Q: The target is a bacterial REP-associated tyrosine transposase.

Target sequence: RYYIKGGTWFFTVNLRNRRSHLLTSQFQALRNAIIKVKRDRPFEINAWVVLPEHMHCIWTLPEGDDDFSSRWREINKQFTHACGLKNIWQPRFWEHAIRNTKDYRHHVDYIYINPVKHGWVKQVSDWPFST

Starting antibody Fv, numbered sequentially along each chain: VH: QVQLQQSGPELVKPGASVKISCKASGYDFTDKFLSWVKQRPGEGPEWIGRILPLFGSTSSTGKFKDKATLTADKSSNTAYIHLSSLTSEDSAVYFCARPRIGRGLGYWGQGTTLTVSS VL: DIQMTQSPASLSASVGEAVTITCRLSENIDIDVAWYQQKQGKSPQLLVYRTSKLAEGVPSRFSGSGSGTQFSLKINSLQPEDFGTYYCQHDFWNLWTFGGGTKLEIK

Predicted starting complex, target first:
């Protein structure tokens, strides 16, 4: 785990059931969970894409704040409760500290091509569950 | 302590381009977002977009995507907005402003008046 | 997109009076708003963030409140320096949107 106070981070977070459509079918609940956590533990969203069973995003954390783990724990908890479910998330998420302009651009491109890569749409502009 | 000093007023002809600067001091310019805001006379502010100078990464509203280009020079702590294909609709005061994550736009430049006139 | 509507568009009041300015969002998305004051010829100045938190140096006669689709800025006991234009603002999903403003004039 990389402990940079603040910084810009790339994440991948997955449901346990990789055949699920839960994240997109319950997108309003997910959006509400993200909004609620963003209010209580601020961060900036650089990019975010939601697929049926996983999501990718880039965040920028406030100065002196390295606690993306509590933010994810609370987002996941709020969403799980809103859906009336239990234990739906994979126990680990993937994180990567963005270090330079080339690295940043690579991960942004990855985020927006992801629905096309997985065959959900034919063009990046056609995916409604992204920023 | 935190200061955002903008370049002076601009008077330009339709179809031209202009580059407005915002020099930052009193904080670490490179790893903080900087926003640009447009305000026409008698109207409310309109957010154009932002830059994170460390990566040169920008985001802007669709309205300004083809109108405004945001850049930063890390060595001089200066952000720029480049406005192209100017029309009278681009006449406004342009502000740079520093957001604090979760705390709105707390620090503002003094504004740069752009007048597009034949 | 989430629209912000401020009311009233203009308001006249005397020094010492209390006023309330409102901001309505077109949807209930459970977000916070910020409030700014702008004097003629000057840049906006942050007054309130996260609906109810006063920015540094802002007098306690200012207060913000609200939730859902309805938000308010209240100024108790107006002072001469409080006249100007007030704007609400939200950020939502990488969009920063300002309201149309409320001009507060001396009566």
């Amino acid at each position: 785990r990389y402990y940079i106070k603040g910084g810009t981070w790339f994440f991948t977070v997955n449901l346990r059931n990789r055949r699920s459509h839960l994240l997109t079918s319950q997108f309003q609940a997910l959006r509400n969970a993200i909004i609620k956590v963003k209010r209580d533990r601020p961060f900036e969203i650089n990019a975010w894409v939601v697929l049926p069973e996983h999501m990718h995003c880039i965040w920028t954390l406030p100065e002196g704040d390295d606690d993306f783990s509590s933010r994810w724990r609370e987002i996941n908890k709020q969403f799980t409760h809103a859906c009336g479910l239990k234990n739906i998330w994979q126990p680990r998420f993937w994180e990567h500290a963005i270090r330079n302009t080339k690295d940043y651009r690579h991960h942004v491109d990855y985020i927006y091509i992801n629905p096309v890569k997985h065959g959900w749409v034919k063009q990046v502009s056609d995916w409604p569950f992204s920023t | 302590q935190v200061q955002l000093q903008q370049s002076g007023p601009e008077l330009v002809k339709p179809g031209a381009s202009v580059k407005i600067s915002c020099k930052a001091s009193g904080y670490d310019f490179t790893d903080k977002f900087l926003s640009w805001v447009k305000q026409r006379p008698g109207e409310g502010p309109e957010w154009i977009g932002r830059i994170l100078p460390l990566f040169g990464s920008t985001s802007s509203t669709g309205k300004f995507k083809d109108k405004a280009t945001l850049t930063a020079d890390k060595s001089s702590n200066t952000a720029y907005i480049h406005l192209s294909s100017l029309t009278s609709e681009d006449s406004a005061v342009y502000f740079c402003a520093r957001p604090r994550i979760g705390r709105g736009l707390g620090y503002w430049g003094q504004g740069t008046t752009l007048t597009v006139s034949s | 997109d989430i629209q912000m509507t401020q009311s009233p568009a203009s308001l006249s009041a005397s020094v010492g009076e209390a006023v309330t300015i409102t901001c309505r969002l077109s949807e209930n998305i459970d977000i916070d708003v910020a409030w700014y004051q702008q004097k003629q010829g000057k840049s906006p100045q942050l007054l309130v963030y996260r609906t109810s938190k006063l920015a540094e140096g802002v007098p306690s006669r200012f207060s913000g409140s609200g939730s859902g689709t309805q938000f308010s800025l209240k100024i108790n006991s107006l002072q001469p320096e409080d006249f100007g234009t007030y704007y609400c603002q939200h950020d939502f999903w990488n969009l920063w949107t300002f309201g149309g403003g409320t001009k507060l004039e001396i009566k």

A: All structures and binding outcomes described here come from computation, not from experimental measurement.

Q: What happens with F to W at position 92 of VL?

A: VL F92, in CDR-L3, rests against the target's helical residues R31 and I35. Tryptophan is expected to reduce affinity, so the parent sequence stays. The variant has no reliably modelled binding position, which leaves its contacts unknown. The larger double ring may fit poorly against this stretch of helix.

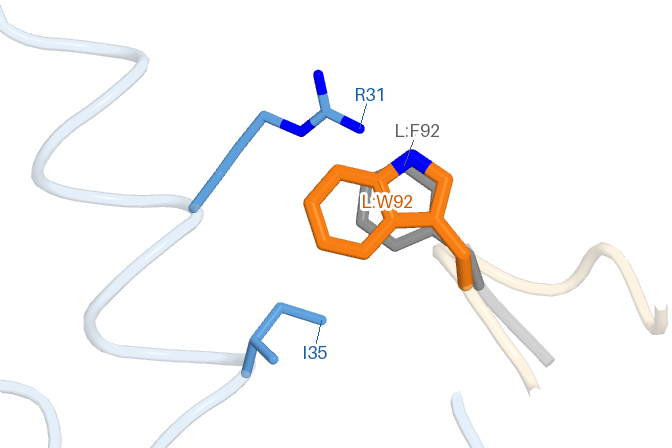
VL F to W at position 92 beside target R31 and I35, with the old side chain gray, the new one orange and target residues blue. Here and below, any dashes link polar atoms that lie close in one sampled model; only those that persist from model to model count as bonds in the text.

Q: And R to Q at position 98 of VH?

A: VH R98, at the base of CDR-H3, has no consistent contact with the target. The change is predicted to be harmless, with affinity about the same, and is not carried forward. Glutamine makes no lasting contact either, although VL W93 now reaches target R31. The positive charge here seems to contribute little.

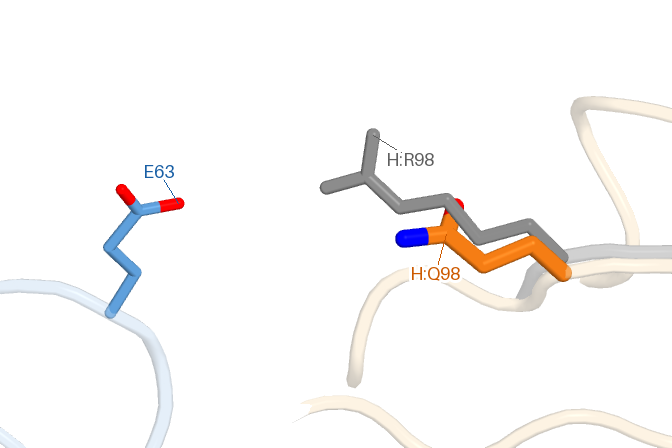
VH R to Q at position 98, shown with target E63.

Q: What about F to Y at position 55 of VH?

A: VH F55, in CDR-H2, nestles among target T8, I98, N100, T101 and Y104, and its backbone hydrogen-bonds to T101. With tyrosine, predicted affinity decreases sharply, and phenylalanine stays. No dependable arrangement of the complex emerges. Tyrosine adds only a hydroxyl, so perhaps the site lacks room for it or a partner to replace the water it would shed.

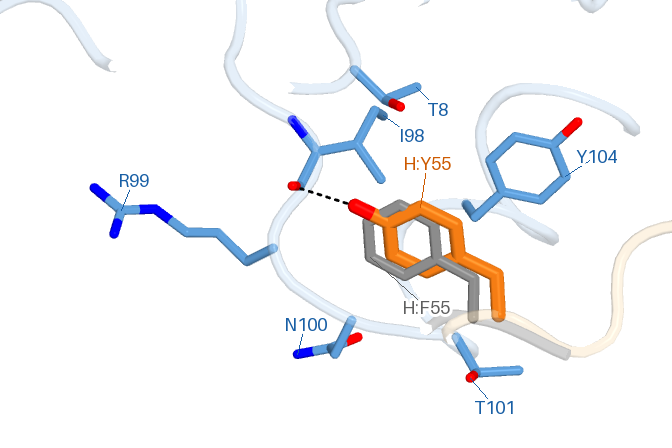
VH F to Y at position 55 among target T8, I98, R99, N100, T101 and Y104.

Q: How does F to Q at position 92 of VL fare?

A: This replaces the ring lying against target R31 and I35 with a flexible, polar side chain. The variant is predicted to bind far more weakly and is set aside. Its placement on the target is uncertain. Together with the tryptophan result, this suggests that the helix suits a nonpolar group of about phenylalanine's size.

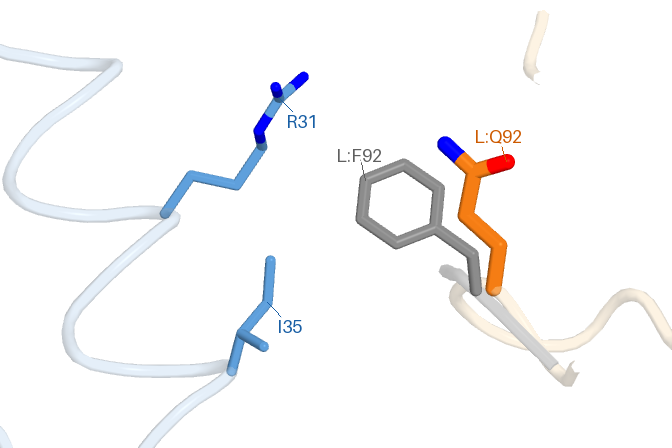
VL F to Q at position 92 near target R31 and I35, with the variant overlaid on the parent's pose.

Q: What does F to Y at position 33 of VH do?

A: VH F33, in CDR-H1, lies against the target's strand residues E44 and T60. Tyrosine is computed to be strongly unfavorable and is dropped. The prediction settles on no trustworthy complex. The hydroxyl might crowd the strands or disturb the nearby salt bridge between VH R50 and target E44.

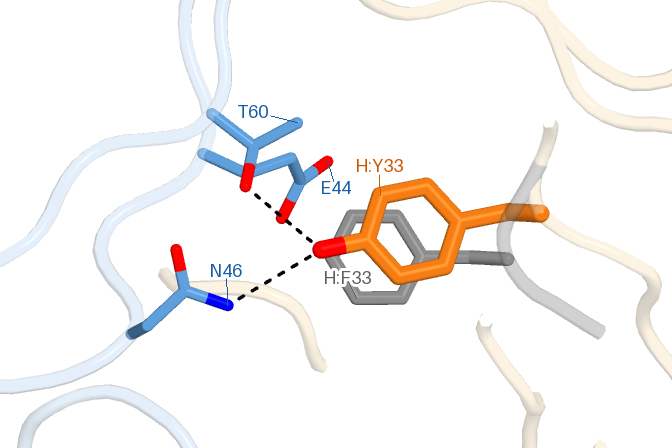
VH F to Y at position 33, with target E44, N46 and T60.

Q: And I to V at position 101 of VH?

A: VH I101, in CDR-H3, contacts target P42, F43, E44, T60 and P62, where loops meet strands. Valine is expected to reduce affinity greatly, so the parent sequence is kept. The variant cannot be positioned with confidence. Valine is also branched and hydrophobic but has one carbon fewer, so isoleucine's extra reach probably helps fill this site.

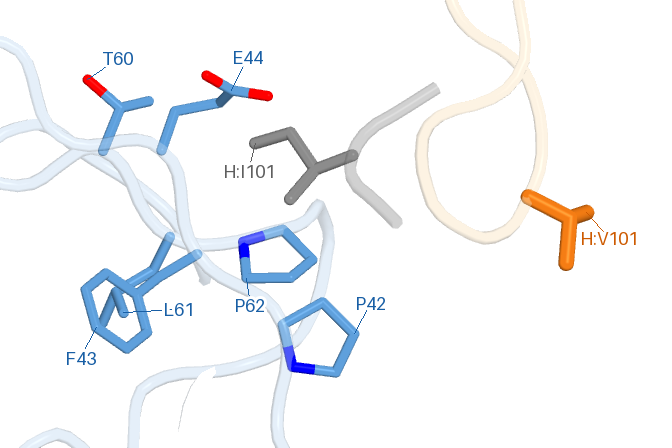
VH I to V at position 101 among target P42, F43, E44, T60, L61 and P62, with the variant overlaid on the parent's pose.

Q: What is predicted for D to P at position 91 of VL?

A: VL D91, in CDR-L3, forms a salt bridge with target K38 but also sits near the like charge of target E44. Proline is predicted to be very harmful and is not retained. No clear binding mode is found. Any relief of repulsion is probably outweighed by losing the salt bridge or by proline distorting the loop, and this variant cannot separate the two.

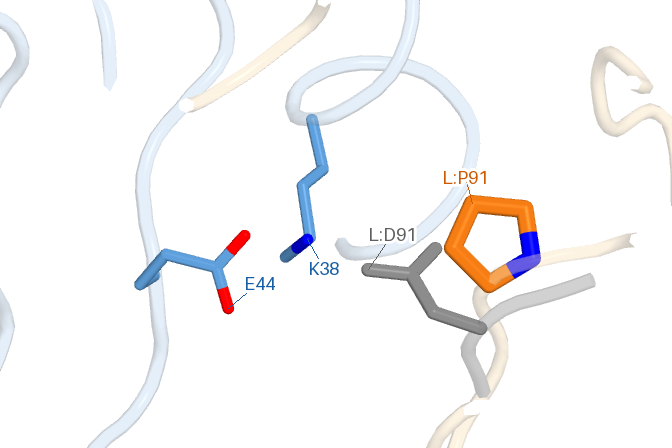
VL D to P at position 91, with target K38 and E44.

Q: What about G to D at position 56 of VH?

A: VH G56, in CDR-H2, has no side chain and no steady hold on the target. With aspartate, predicted affinity increases, and this variant becomes the parent sequence. VH D56 only grazes target T101 and R105. Elsewhere, VH S57 gains a hydrogen bond to target Y104 and VL W93 reaches target R31, while the VH F55 ring loses contact with target T101. A negative charge near R105 may help, as may a less flexible loop, but such light contact does not fully explain the gain.

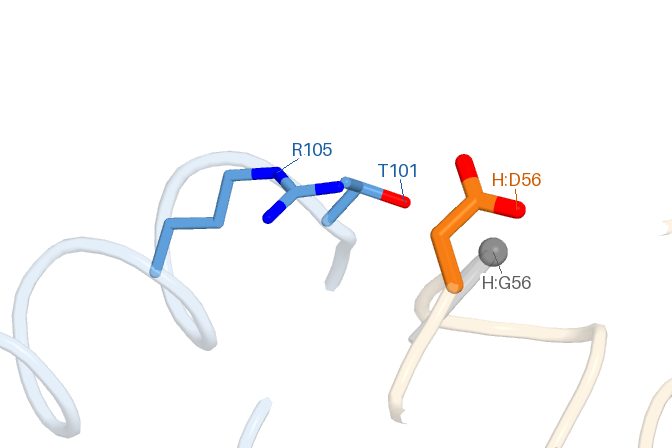
VH G to D at position 56, with target T101 and R105.

Q: On that sequence, what does S to W at position 57 of VH do?

A: VH S57 sits against the target's helical Y104 and hydrogen-bonds to it. The tryptophan variant is predicted to bind much more weakly, so it is discarded. Its modelled position is unreliable. The likeliest explanation is too little space for a bulky ring between CDR-H2 and the helix.

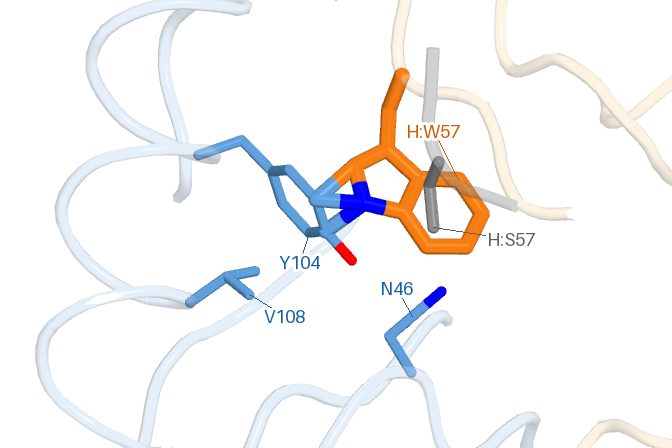
VH S to W at position 57, with target N46, Y104 and V108.

Q: And S to A at position 57 of VH?

A: This removes the hydroxyl from the serine that touches and hydrogen-bonds to target Y104. The change is expected to enhance affinity and joins VH D56 in the parent sequence. Alanine still rests against Y104, without the hydrogen bond. VH F55 regains side-chain contact with target T101, and VL R50 hydrogen-bonds to the backbone of target R39, while VH L54 loses a backbone hydrogen bond to T101. Considering tryptophan too, a small side chain that fits closely seems to matter more here than a polar bond.

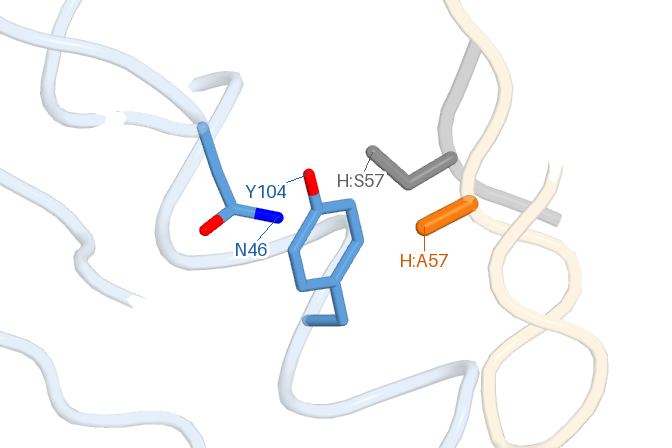
VH S to A at position 57, with target N46 and Y104.

Q: With VH D56 and A57 in place, how does F to Y at position 33 of VH fare?

A: VH F33 still lies against target E44 and T60. Tyrosine is again computed to be highly unfavorable, and the parent sequence stands. As before, the complex is poorly defined. The CDR-H2 changes apparently do nothing to accommodate the hydroxyl.

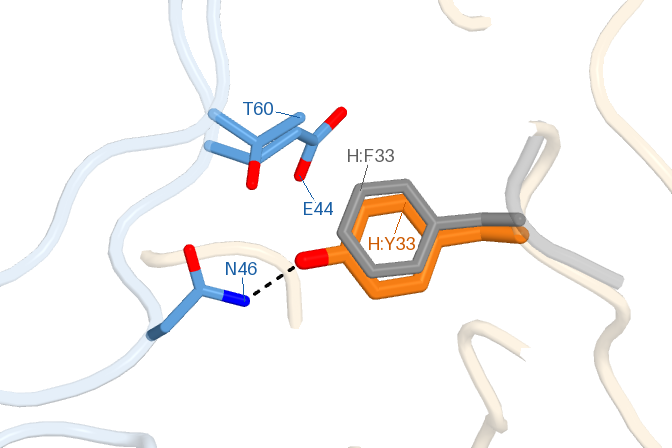
VH F to Y at position 33 in the updated parent sequence, with target E44, N46 and T60.

Q: What about F to M at position 33 of VH?

A: This swaps the ring against target E44 and T60 for a flexible hydrophobic chain. Predicted affinity decreases steeply, so phenylalanine remains. Methionine touches T60 but no longer E44, the antibody shifts on the target, and VH R50 loses its hydrogen bond to the backbone of target I45. Alongside tyrosine, this suggests that the site needs a flat, rigid ring without a polar tip.

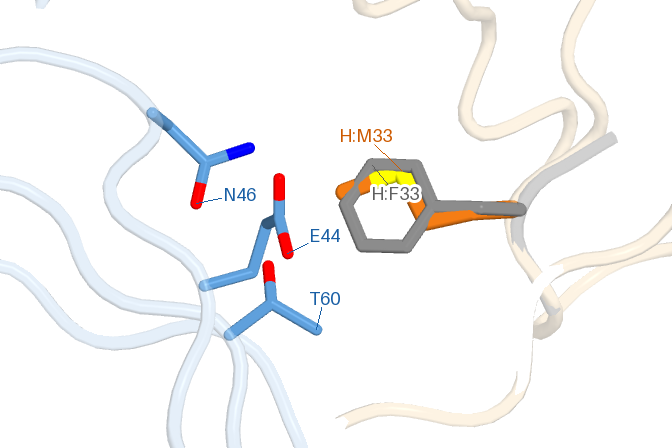
VH F to M at position 33, with target E44, N46 and T60.

Q: What happens with D to Q at position 32 of VL?

A: VL D32, in CDR-L1, lies against the target's helical R39 and forms a salt bridge with it. Glutamine is predicted to be very harmful and is left out. The variant finds no convincing placement. A longer, neutral amide can still hydrogen-bond, but probably cannot replace the charge pairing with arginine.

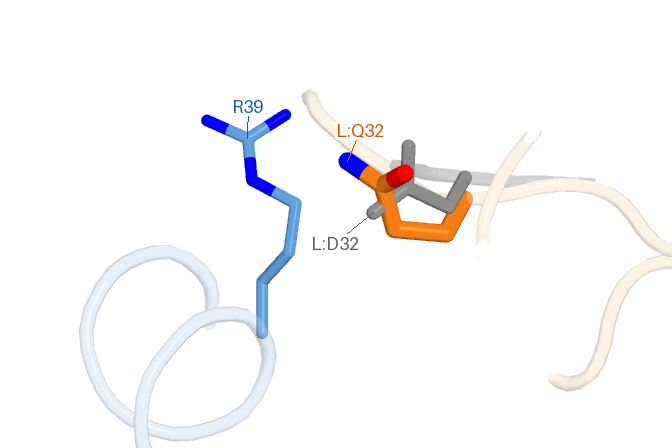
VL D to Q at position 32 beside target R39, with the variant overlaid on the parent's pose.

Q: And P to L at position 99 of VH?

A: VH P99, in CDR-H3, makes no persistent contact with the target. Leucine is computed to be favorable and enters the parent sequence. It reaches target E44, which VH F33 and I101 also touch. Leucine probably fills spare room along the nonpolar part of the glutamate side chain, although removing proline may also let the loop adjust.

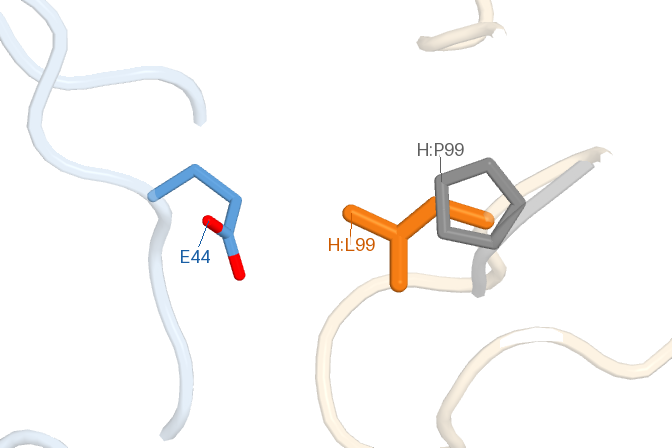
VH P to L at position 99, with target E44.

Q: What does D to I at position 32 of VL do?

A: This puts a hydrophobic side chain in place of the aspartate paired with target R39. The variant is predicted to bind far more weakly and is not kept. How it would sit on the target is unclear. Since polar glutamine and nonpolar isoleucine both fare poorly, the lost negative charge is the likely common cause.

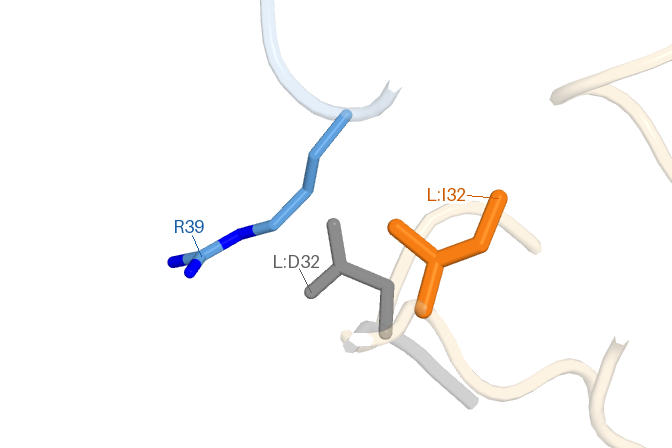
VL D to I at position 32 beside target R39, with the variant overlaid on the parent's pose.

Q: Which design is best overall?

A: It carries three VH changes: G to D at position 56, S to A at position 57 and P to L at position 99. It is predicted to bind much more tightly than the starting design, with moderate confidence in the modelled interface.

Final sequence: VH: QVQLQQSGPELVKPGASVKISCKASGYDFTDKFLSWVKQRPGEGPEWIGRILPLFDATSSTGKFKDKATLTADKSSNTAYIHLSSLTSEDSAVYFCARLRIGRGLGYWGQGTTLTVSS VL: DIQMTQSPASLSASVGEAVTITCRLSENIDIDVAWYQQKQGKSPQLLVYRTSKLAEGVPSRFSGSGSGTQFSLKINSLQPEDFGTYYCQHDFWNLWTFGGGTKLEIK

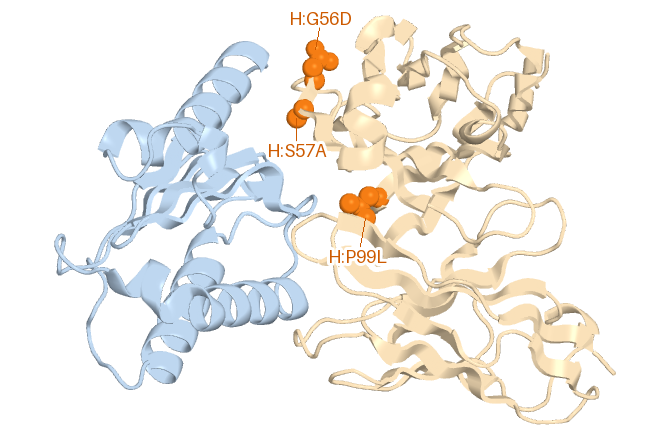
The whole final complex, with the target pale blue, the binder pale orange and side chains that differ from the start as orange spheres.

Q: What does this target want from a binder?

A: The predictions favor closely fitted nonpolar side chains: phenylalanine at VH 33 against target E44 and T60, at VH 55 beside target I98 and Y104, and at VL 92 against target R31 and I35. They favor isoleucine at VH 101 between target P42 and P62, leucine at VH 99 beside target E44, and a small alanine at VH 57 against target Y104.

They also favor aspartates facing the target's positive charges: VL D32 with R39, VL D91 with K38 and, more loosely, VH D56 near R105. The modelled salt bridges of VH K32, VH R50 and VL D30, to target E63, E44 and R39 respectively, persist, as do the contacts of VL W93 with target I34 and I45, but no variant tests these residues.

The predictions argue against adding a hydroxyl at VH 33 or 55, replacing the ring at VH 33, shortening VH 101, adding bulk at VH 57 or VL 92, making VL 92 polar, neutralizing VL 32 and placing proline at VL 91. Here the predicted gains come from lightly engaged positions next to the main contacts, with those contacts left in place.